Fitting a Minibinder to the Helical Face of VirB7

The chemical problem at this site was its mixed character: acidic side chains lay at one end of a helical surface, hydrocarbon and a serine ran along the middle, and alanines and a loop of asparagines lay at the other end. The target was VirB7, a putative type IV secretion system lipoprotein from Cellvibrionaceae, and its partner was a helical minibinder of 78 residues.

The target sequence was: MKKLFPIALAVALLAGCSKPSPLHQSMEDMGGAFNAMKDSDSIPAIKEQVALFKAGLNIAKDQPVRPEDQATFDEGIEELNILVVSIEAAVAANNLPVAKELMGKLGDARKKYHDKLGVKKK

The starting binder was: QSEISKEALVEAIKRMIEIIKKLKEKYPEAREPLSAIAEALEKILKIQKNIGISPELLEELLQAMIEALKQILEKIKQ

Co-folded model of the target and the binder:
């Protein structure tokens, strides 16, 4: 009987801890949009996916992070933001080769800051 | 090759923004894509003042915007 309570409590804690935070959800949304952009070979498809990436980025920039991570997080948000607006400009110019080149830089920047912030599981 | 200074890149971006403002007046049919490039360049200028963007990335972004602008101008000439 007594051992059942510790197991049920552990399951409840894991279930409660499995809820994604707004930061985790926004990072997943950005990753999904980036992967979809990477697989796209048309300007309309890239336009849709960069808008989804941007929406996730706007949510992520307002989320709390540890104080020791704040400066690195803010740098990452700002670097991703300039890459997003540059992709949007290439999309508006209907320039697929430039849009795809900038997507490569967006992926590199996302990985760089993901690694710097110690989020290694992805 | 020669390393372009960040100051020279910033000045090139500022001048490109001014050129685009004139092009928007001359070619209203291309206002939307021209505005998108100008807005990207203005955001790049704002962000590079606040954080240390490498000169290499700044140059790559400027080159990308120049290529996008060239394509708009070629389309106008059709």

The interfaces were all computer models, and the binding effects were predicted from them rather than measured. Each variant was built on the best design up to that point, the current lead, and every substitution was in the binder.

The first variant was Q71→T/E74→D, on helix 3. Binder Q71 hydrogen-bonded to the target's N94 backbone and to N95, against which it also rested, while binder E74 had no lasting contact. With this pair, predicted binding came out stronger than for the starting design, and the variant became the current lead. T71 kept only the hydrogen bond to N95, and the new aspartate stayed free, so the contacts did not explain the gain.

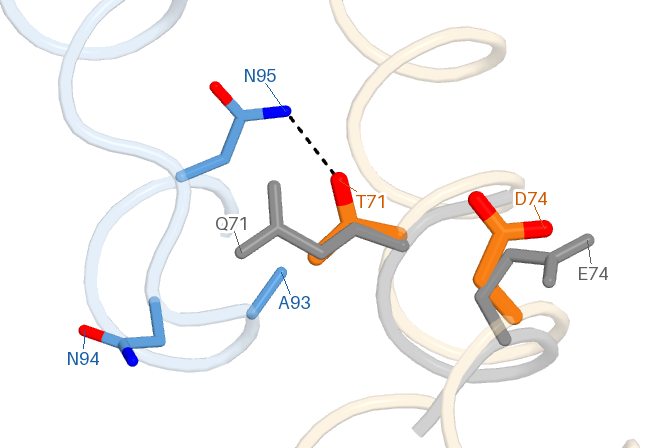
Q71→T/E74→D is shown with target A93, N94 and N95, with old side chains gray, new ones orange and target residues blue. Each close-up shows one of several predicted models, with close polar atoms joined by dashes; only those that persist from model to model count as bonds in the text.

In L61→N/I72→M, the original leucine lay against target I82 and the isoleucine against target A93. The prediction was a large regression from the current lead. Both contacts survived, and N61 added a hydrogen bond to target S86, but binder P33 and A36 lost target A92 and A89. An amide beside hydrocarbon may have cost more in shed water than its bond repaid.

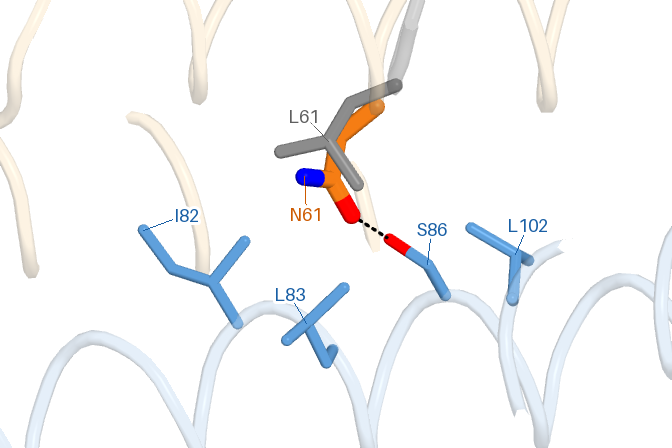
L61→N is shown with target I82, L83, S86 and L102.

I53→L/L57→H/L61→R changed loop residue I53 and helical L61, both touching target I82, along with L57, which touched target E79. Once these were in place, the binder was expected to hold far more loosely. No reliable bound arrangement emerged. Bringing polarity and charge into the nonpolar cluster around I82 was a plausible cause.

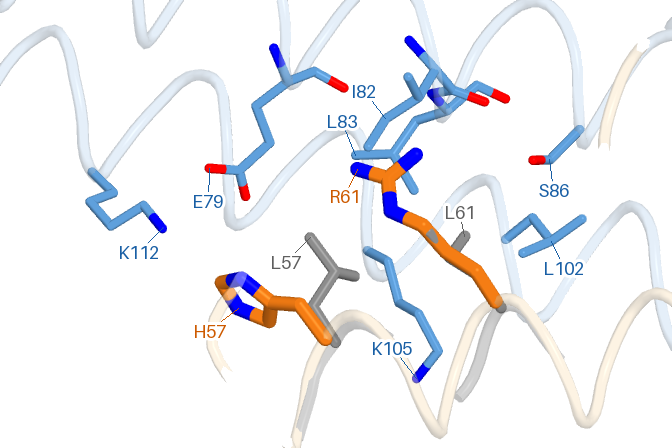
L61→R and L57→H are overlaid on the earlier design's pose, near target E79, I82, S86 and L102.

A68→G/K75→N replaced an alanine that grazed target A93 and N95 and a lysine with no steady partner. With these substitutions, computed binding came out far weaker than for the current lead. The binder could not be placed with confidence. Glycine might have loosened helix 3, though its effect was not separated from the asparagine's.

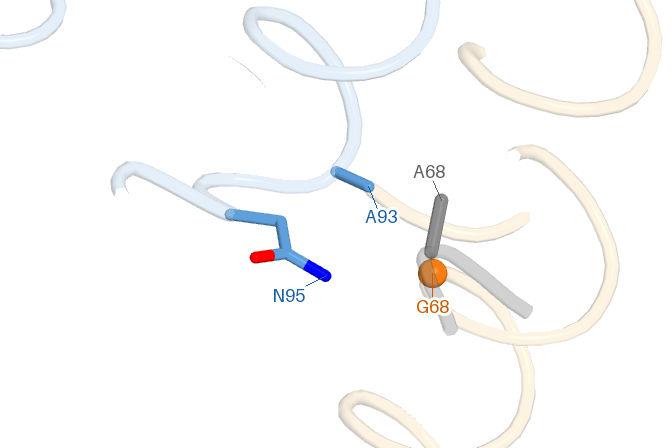
A68→G appears beside target A93 and N95.

Next came I51→F/A64→L. Binder I51 rested on target E75 and E78, and binder A64 on target L102. The modelled result was an improvement, and this variant became the current lead. F51 extended its reach to target D74, while L64 spread across target V98, E101, L102 and K105. The larger side chains probably covered more surface, including the carbon stems of charged residues, but neither could be credited alone.

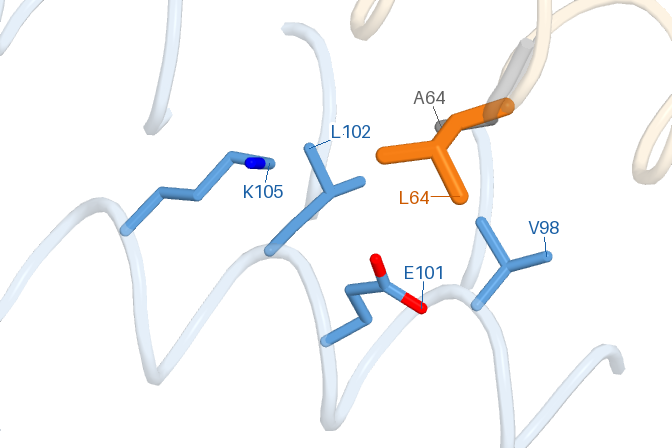
A64→L is shown among target V98, E101, L102 and K105.

P33→W/A36→L/M65→L altered a proline touching target A92, an alanine touching target A89, and a methionine touching target S86 and A89. So modified, the binder was predicted to bind much more loosely. Its position on the target became uncertain. Tryptophan and leucine may have been too bulky where helix 2 approached the target's alanines closely.

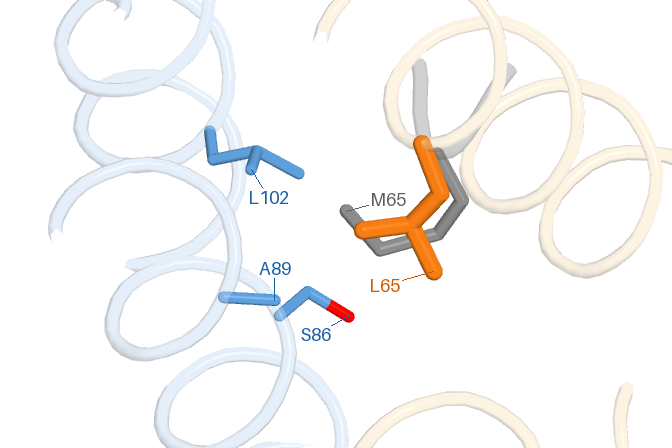
M65→L is drawn with target S86, A89 and L102.

In I37→V/A40→E, the isoleucine had only brushed target A89, and the alanine had sat against target V85. With this pair, modelled binding came out far weaker. V37 made no lasting contact, and E40 lay against A89, close to the like charge of target E88. Binder P33 and A36 lost their partners, and F51 lost target D74. Repulsion between the glutamates may have displaced helix 2.

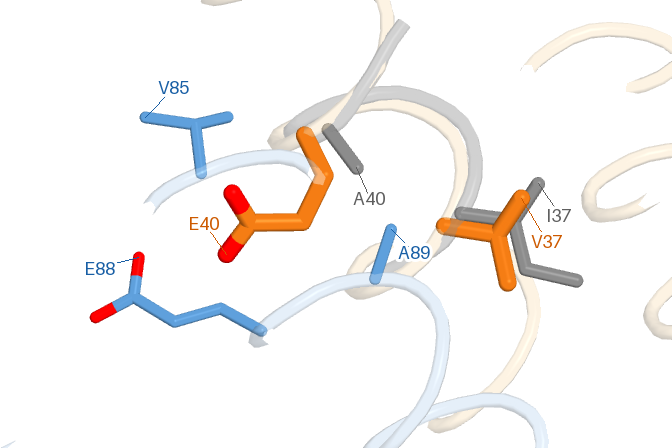
A40→E and I37→V are shown near target V85, E88 and A89, with the old binder overlaid on the new pose.

I37→M/T71→V replaced the same isoleucine at the edge of target A89, plus the threonine hydrogen-bonded to target N95. The computed verdict was a steep regression. M37 still only brushed A89, while V71 scarcely reached N95. Valine resembles threonine in shape but lacks its hydroxyl, so the missing bond was a likely contributor.

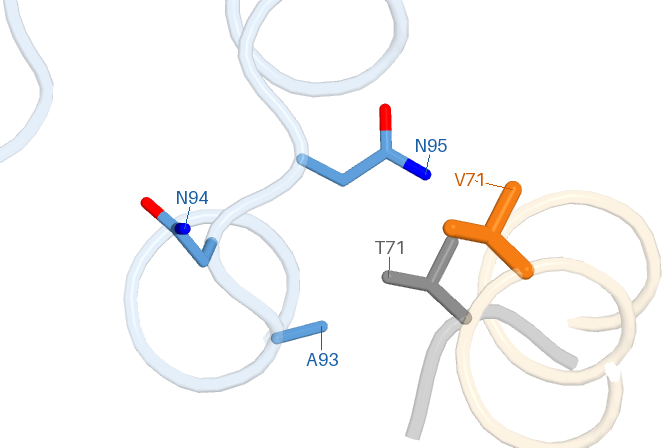
T71→V appears with target A93, N94 and N95.

F51→M/E67→Y exchanged the ring lying across target D74, E75 and E78, and a glutamate that skimmed target N95 and V98. Once both were changed, the binder was expected to bind more loosely. Y67 gained packing against V98 and a backbone hydrogen bond with N95, but M51 no longer reached target D74. Losing the broad ring perhaps outweighed those gains.

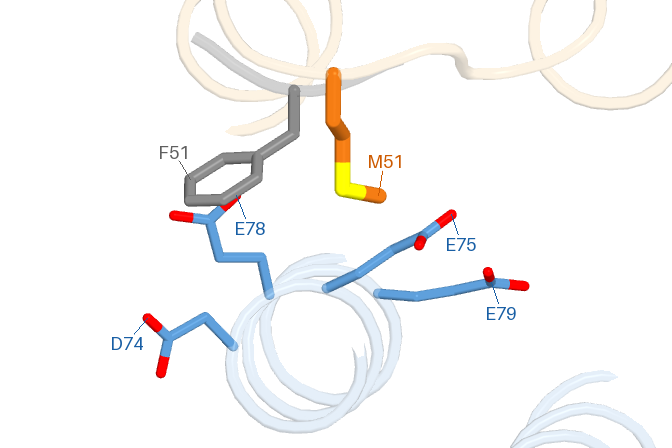
F51→M is shown beside target D74, E75, E78 and E79.

E60→A/L64→A shortened a glutamate salt-bridged to target K105 and the leucine spanning target V98, E101, L102 and K105. With both alanines, predicted binding came out about equal to the current lead, which was retained. A60 touched K105 without a salt bridge, and A64 touched only L102. This suggested that the lost contacts mattered little, and that F51 may have supplied more of the earlier joint gain.

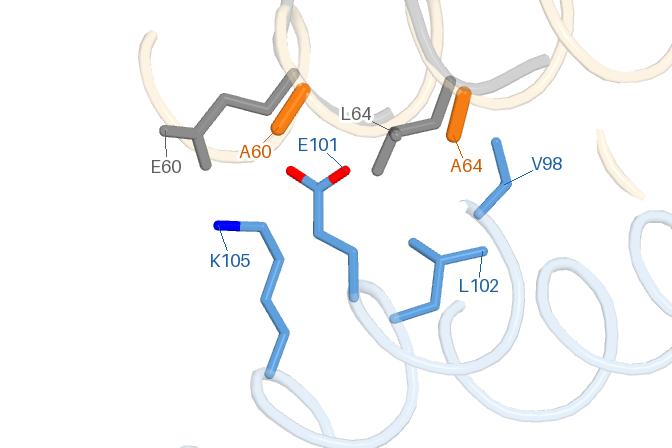
L64→A and E60→A are drawn with target V98, E101, L102 and K105.

In I53→V/L57→A/A68→G, the isoleucine had met target I82, the leucine target E79, and the alanine, faintly, target A93, N95 and V98. The prediction was a major step back from the current lead. No trustworthy complex resulted. Every substitution removed carbon, so thinner packing was a reasonable suspect, as was glycine within a helix.

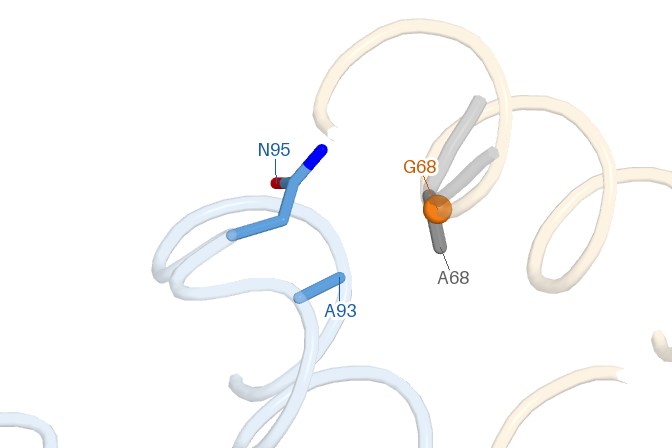
A68→G is overlaid on the earlier design's pose, beside target A93 and N95.

F51→R/A68→F changed the phenylalanine on target D74, E75 and E78, and the alanine bordering target A93, N95 and V98. Carrying this pair, the binder was computed to hold far more weakly. It had no dependable placement, so nothing showed that arginine paired with the nearby acids. Loss of the ring at 51, crowding by a rigid ring at 68, or both could have been responsible.

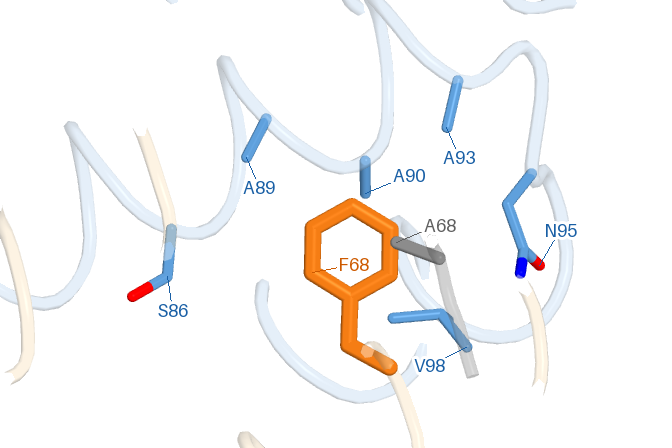
A68→F is shown among target S86, A89, A90, A93, N95 and V98.

F51→I/I53→K replaced that phenylalanine on the target's acidic patch and the loop isoleucine on target I82. With these substitutions, predicted binding came out much weaker. K53 formed a salt bridge with target E75 and binder E67 gained a backbone hydrogen bond with target N95, but I51 had no steady contact and position 53 had left I82. The polar gains apparently could not replace the lost packing.

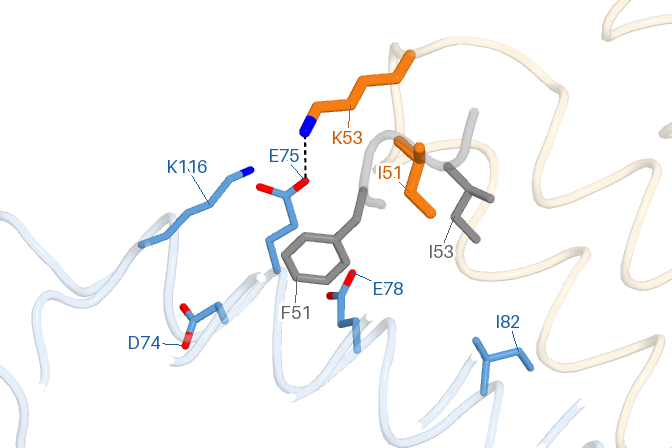
F51→I/I53→K appears with target D74, E75, E78 and I82.

In I37→L/I53→M, the first isoleucine had grazed target A89 and the second had leaned on target I82. The modelled outcome was a large regression. L37 remained marginal, M53 hardly reached I82, and binder F51 and M65 lost target D74 and A89, respectively. Both replacements were hydrophobic, which suggested that side-chain shape mattered at one or both positions.

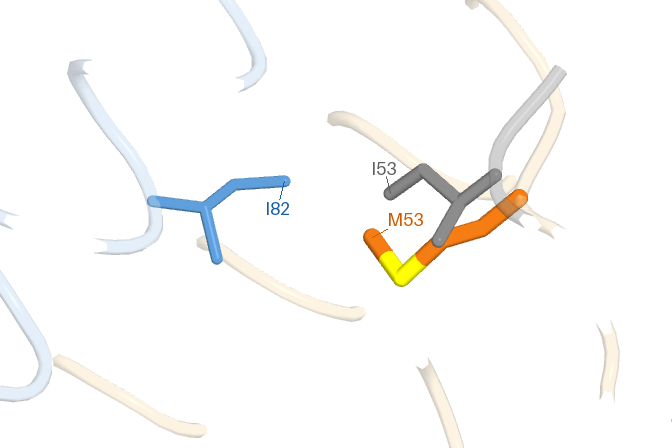
I53→M is drawn beside target I82.

K43→V/F51→E changed a lysine resting on target V85 and the ring covering target D74, E75 and E78. Once these were introduced, the binder was predicted to bind far more loosely. V43 preserved the V85 contact, whereas E51 found no stable partner. The acidic patch probably repelled the new carboxylate, and removing a positive charge may have compounded that.

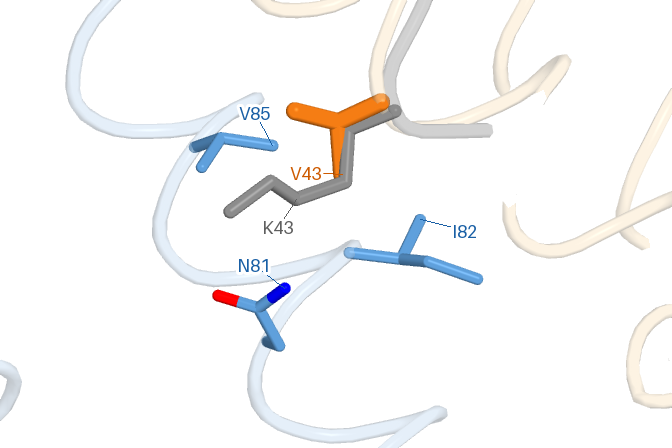
K43→V is shown with target N81, I82 and V85.

I44→R/M65→H/T71→Q replaced an isoleucine against target I82, a methionine against target S86 and A89, and the threonine bonded to target N95. With all three, computed binding came out far weaker. The model offered no convincing arrangement. Since glutamine at 71 had been accommodated in the starting design, a long, charged arginine beside I82 seemed a likelier cause, though it was not tested alone.

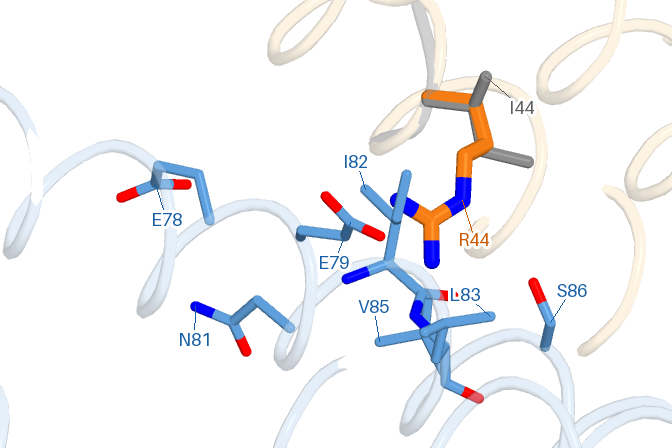
I44→R is overlaid on the earlier design's pose, near target E78, N81, I82 and V85.

In E39→K/A68→L, the glutamate had no regular contact, and the alanine only skirted target A93, N95 and V98. The prediction was an improvement, making this the current lead. L68 settled against target A89, A90, A93, N95 and V98. Binder E67 gained contact with V98 and binder K75 hydrogen-bonded to the A93 backbone, although binder M65 lost A89. Since K39 sat near the like charge of target K54, leucine filling a hollow was the more plausible source of the gain.

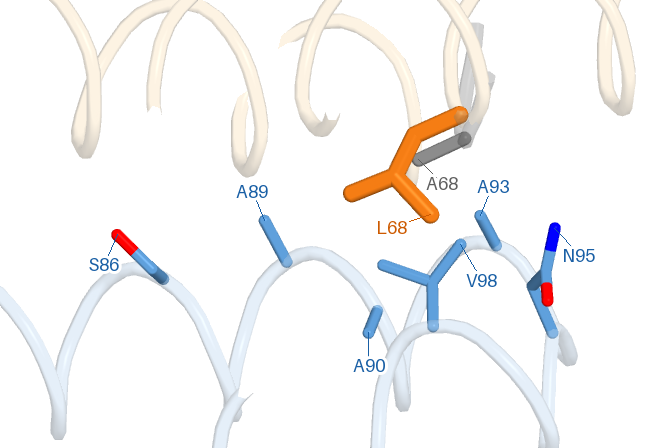
A68→L appears among target S86, A89, A90, A93, N95 and V98.

I47→T/E60→D/M65→H changed an isoleucine on target E78 and I82, the glutamate paired with target K105, and the methionine on target S86. With the variant in place, the binder was expected to bind more tightly, and it became the current lead. T47 and H65 kept their packing while adding hydrogen bonds to E78 and S86, and D60 preserved the salt bridge. Binder K43 gained a salt bridge to E78, and binder L61 picked up contact with I82. Matching polar groups without sacrificing packing probably helped, although no substitution was isolated.

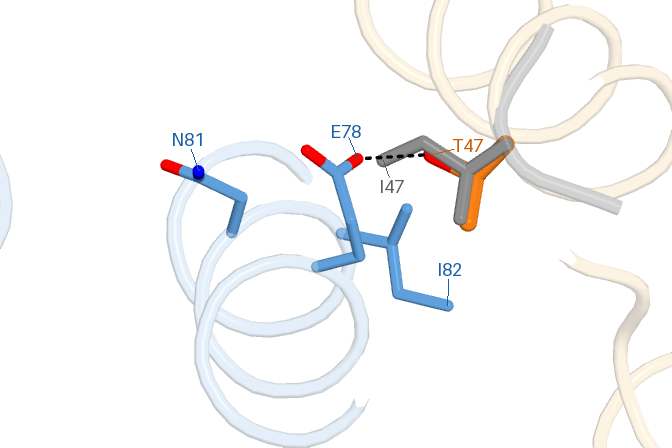
I47→T is shown with target E78, N81 and I82.

That design was the best overall, with predicted binding far stronger than at the start. It carried E39→K/I47→T/I51→F/E60→D/A64→L/M65→H/A68→L/Q71→T/E74→D.

Its sequence was: QSEISKEALVEAIKRMIEIIKKLKEKYPEAREPLSAIAKALEKILKTQKNFGISPELLEDLLQLHIELLKTILDKIKQ

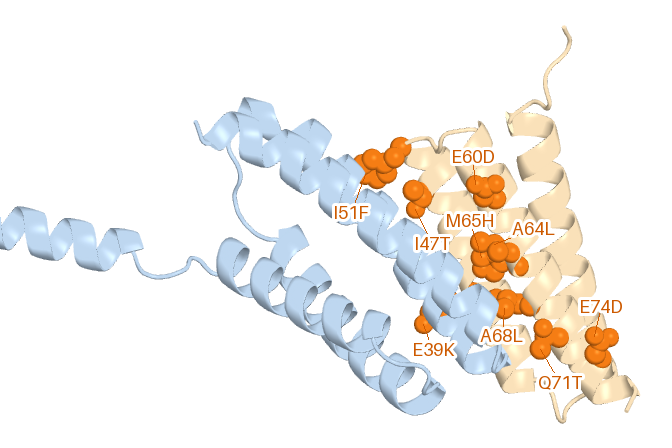
The whole final complex is shown with the target pale blue, the binder pale orange and side chains differing from the start as orange spheres.

What, then, did this target want? Because substitutions always came in groups, the preferences were inferences. The predictions favored a hydrophobic center, with binder I44, I53 and L61 around target I82 and binder L57 alongside on target E79. They favored phenylalanine at binder position 51 across the acidic end, leucine at 68 in the alanine-rich hollow, and compact residues at 33, 36 and 40. Polar side chains were favored where they met a partner, as binder T47, H65 and T71 did with target E78, S86 and N95, and binder K43 did with E78. Binder positions 60 and 64 appeared more forgiving.

The predictions went against variants that put charge into the cluster around target I82, set acids beside target acids, placed glycine or phenylalanine at 68, added bulk at 33 and 36, or replaced the isoleucines at 37 and 53. New hydrogen bonds and salt bridges were favored when the surrounding packing was largely preserved.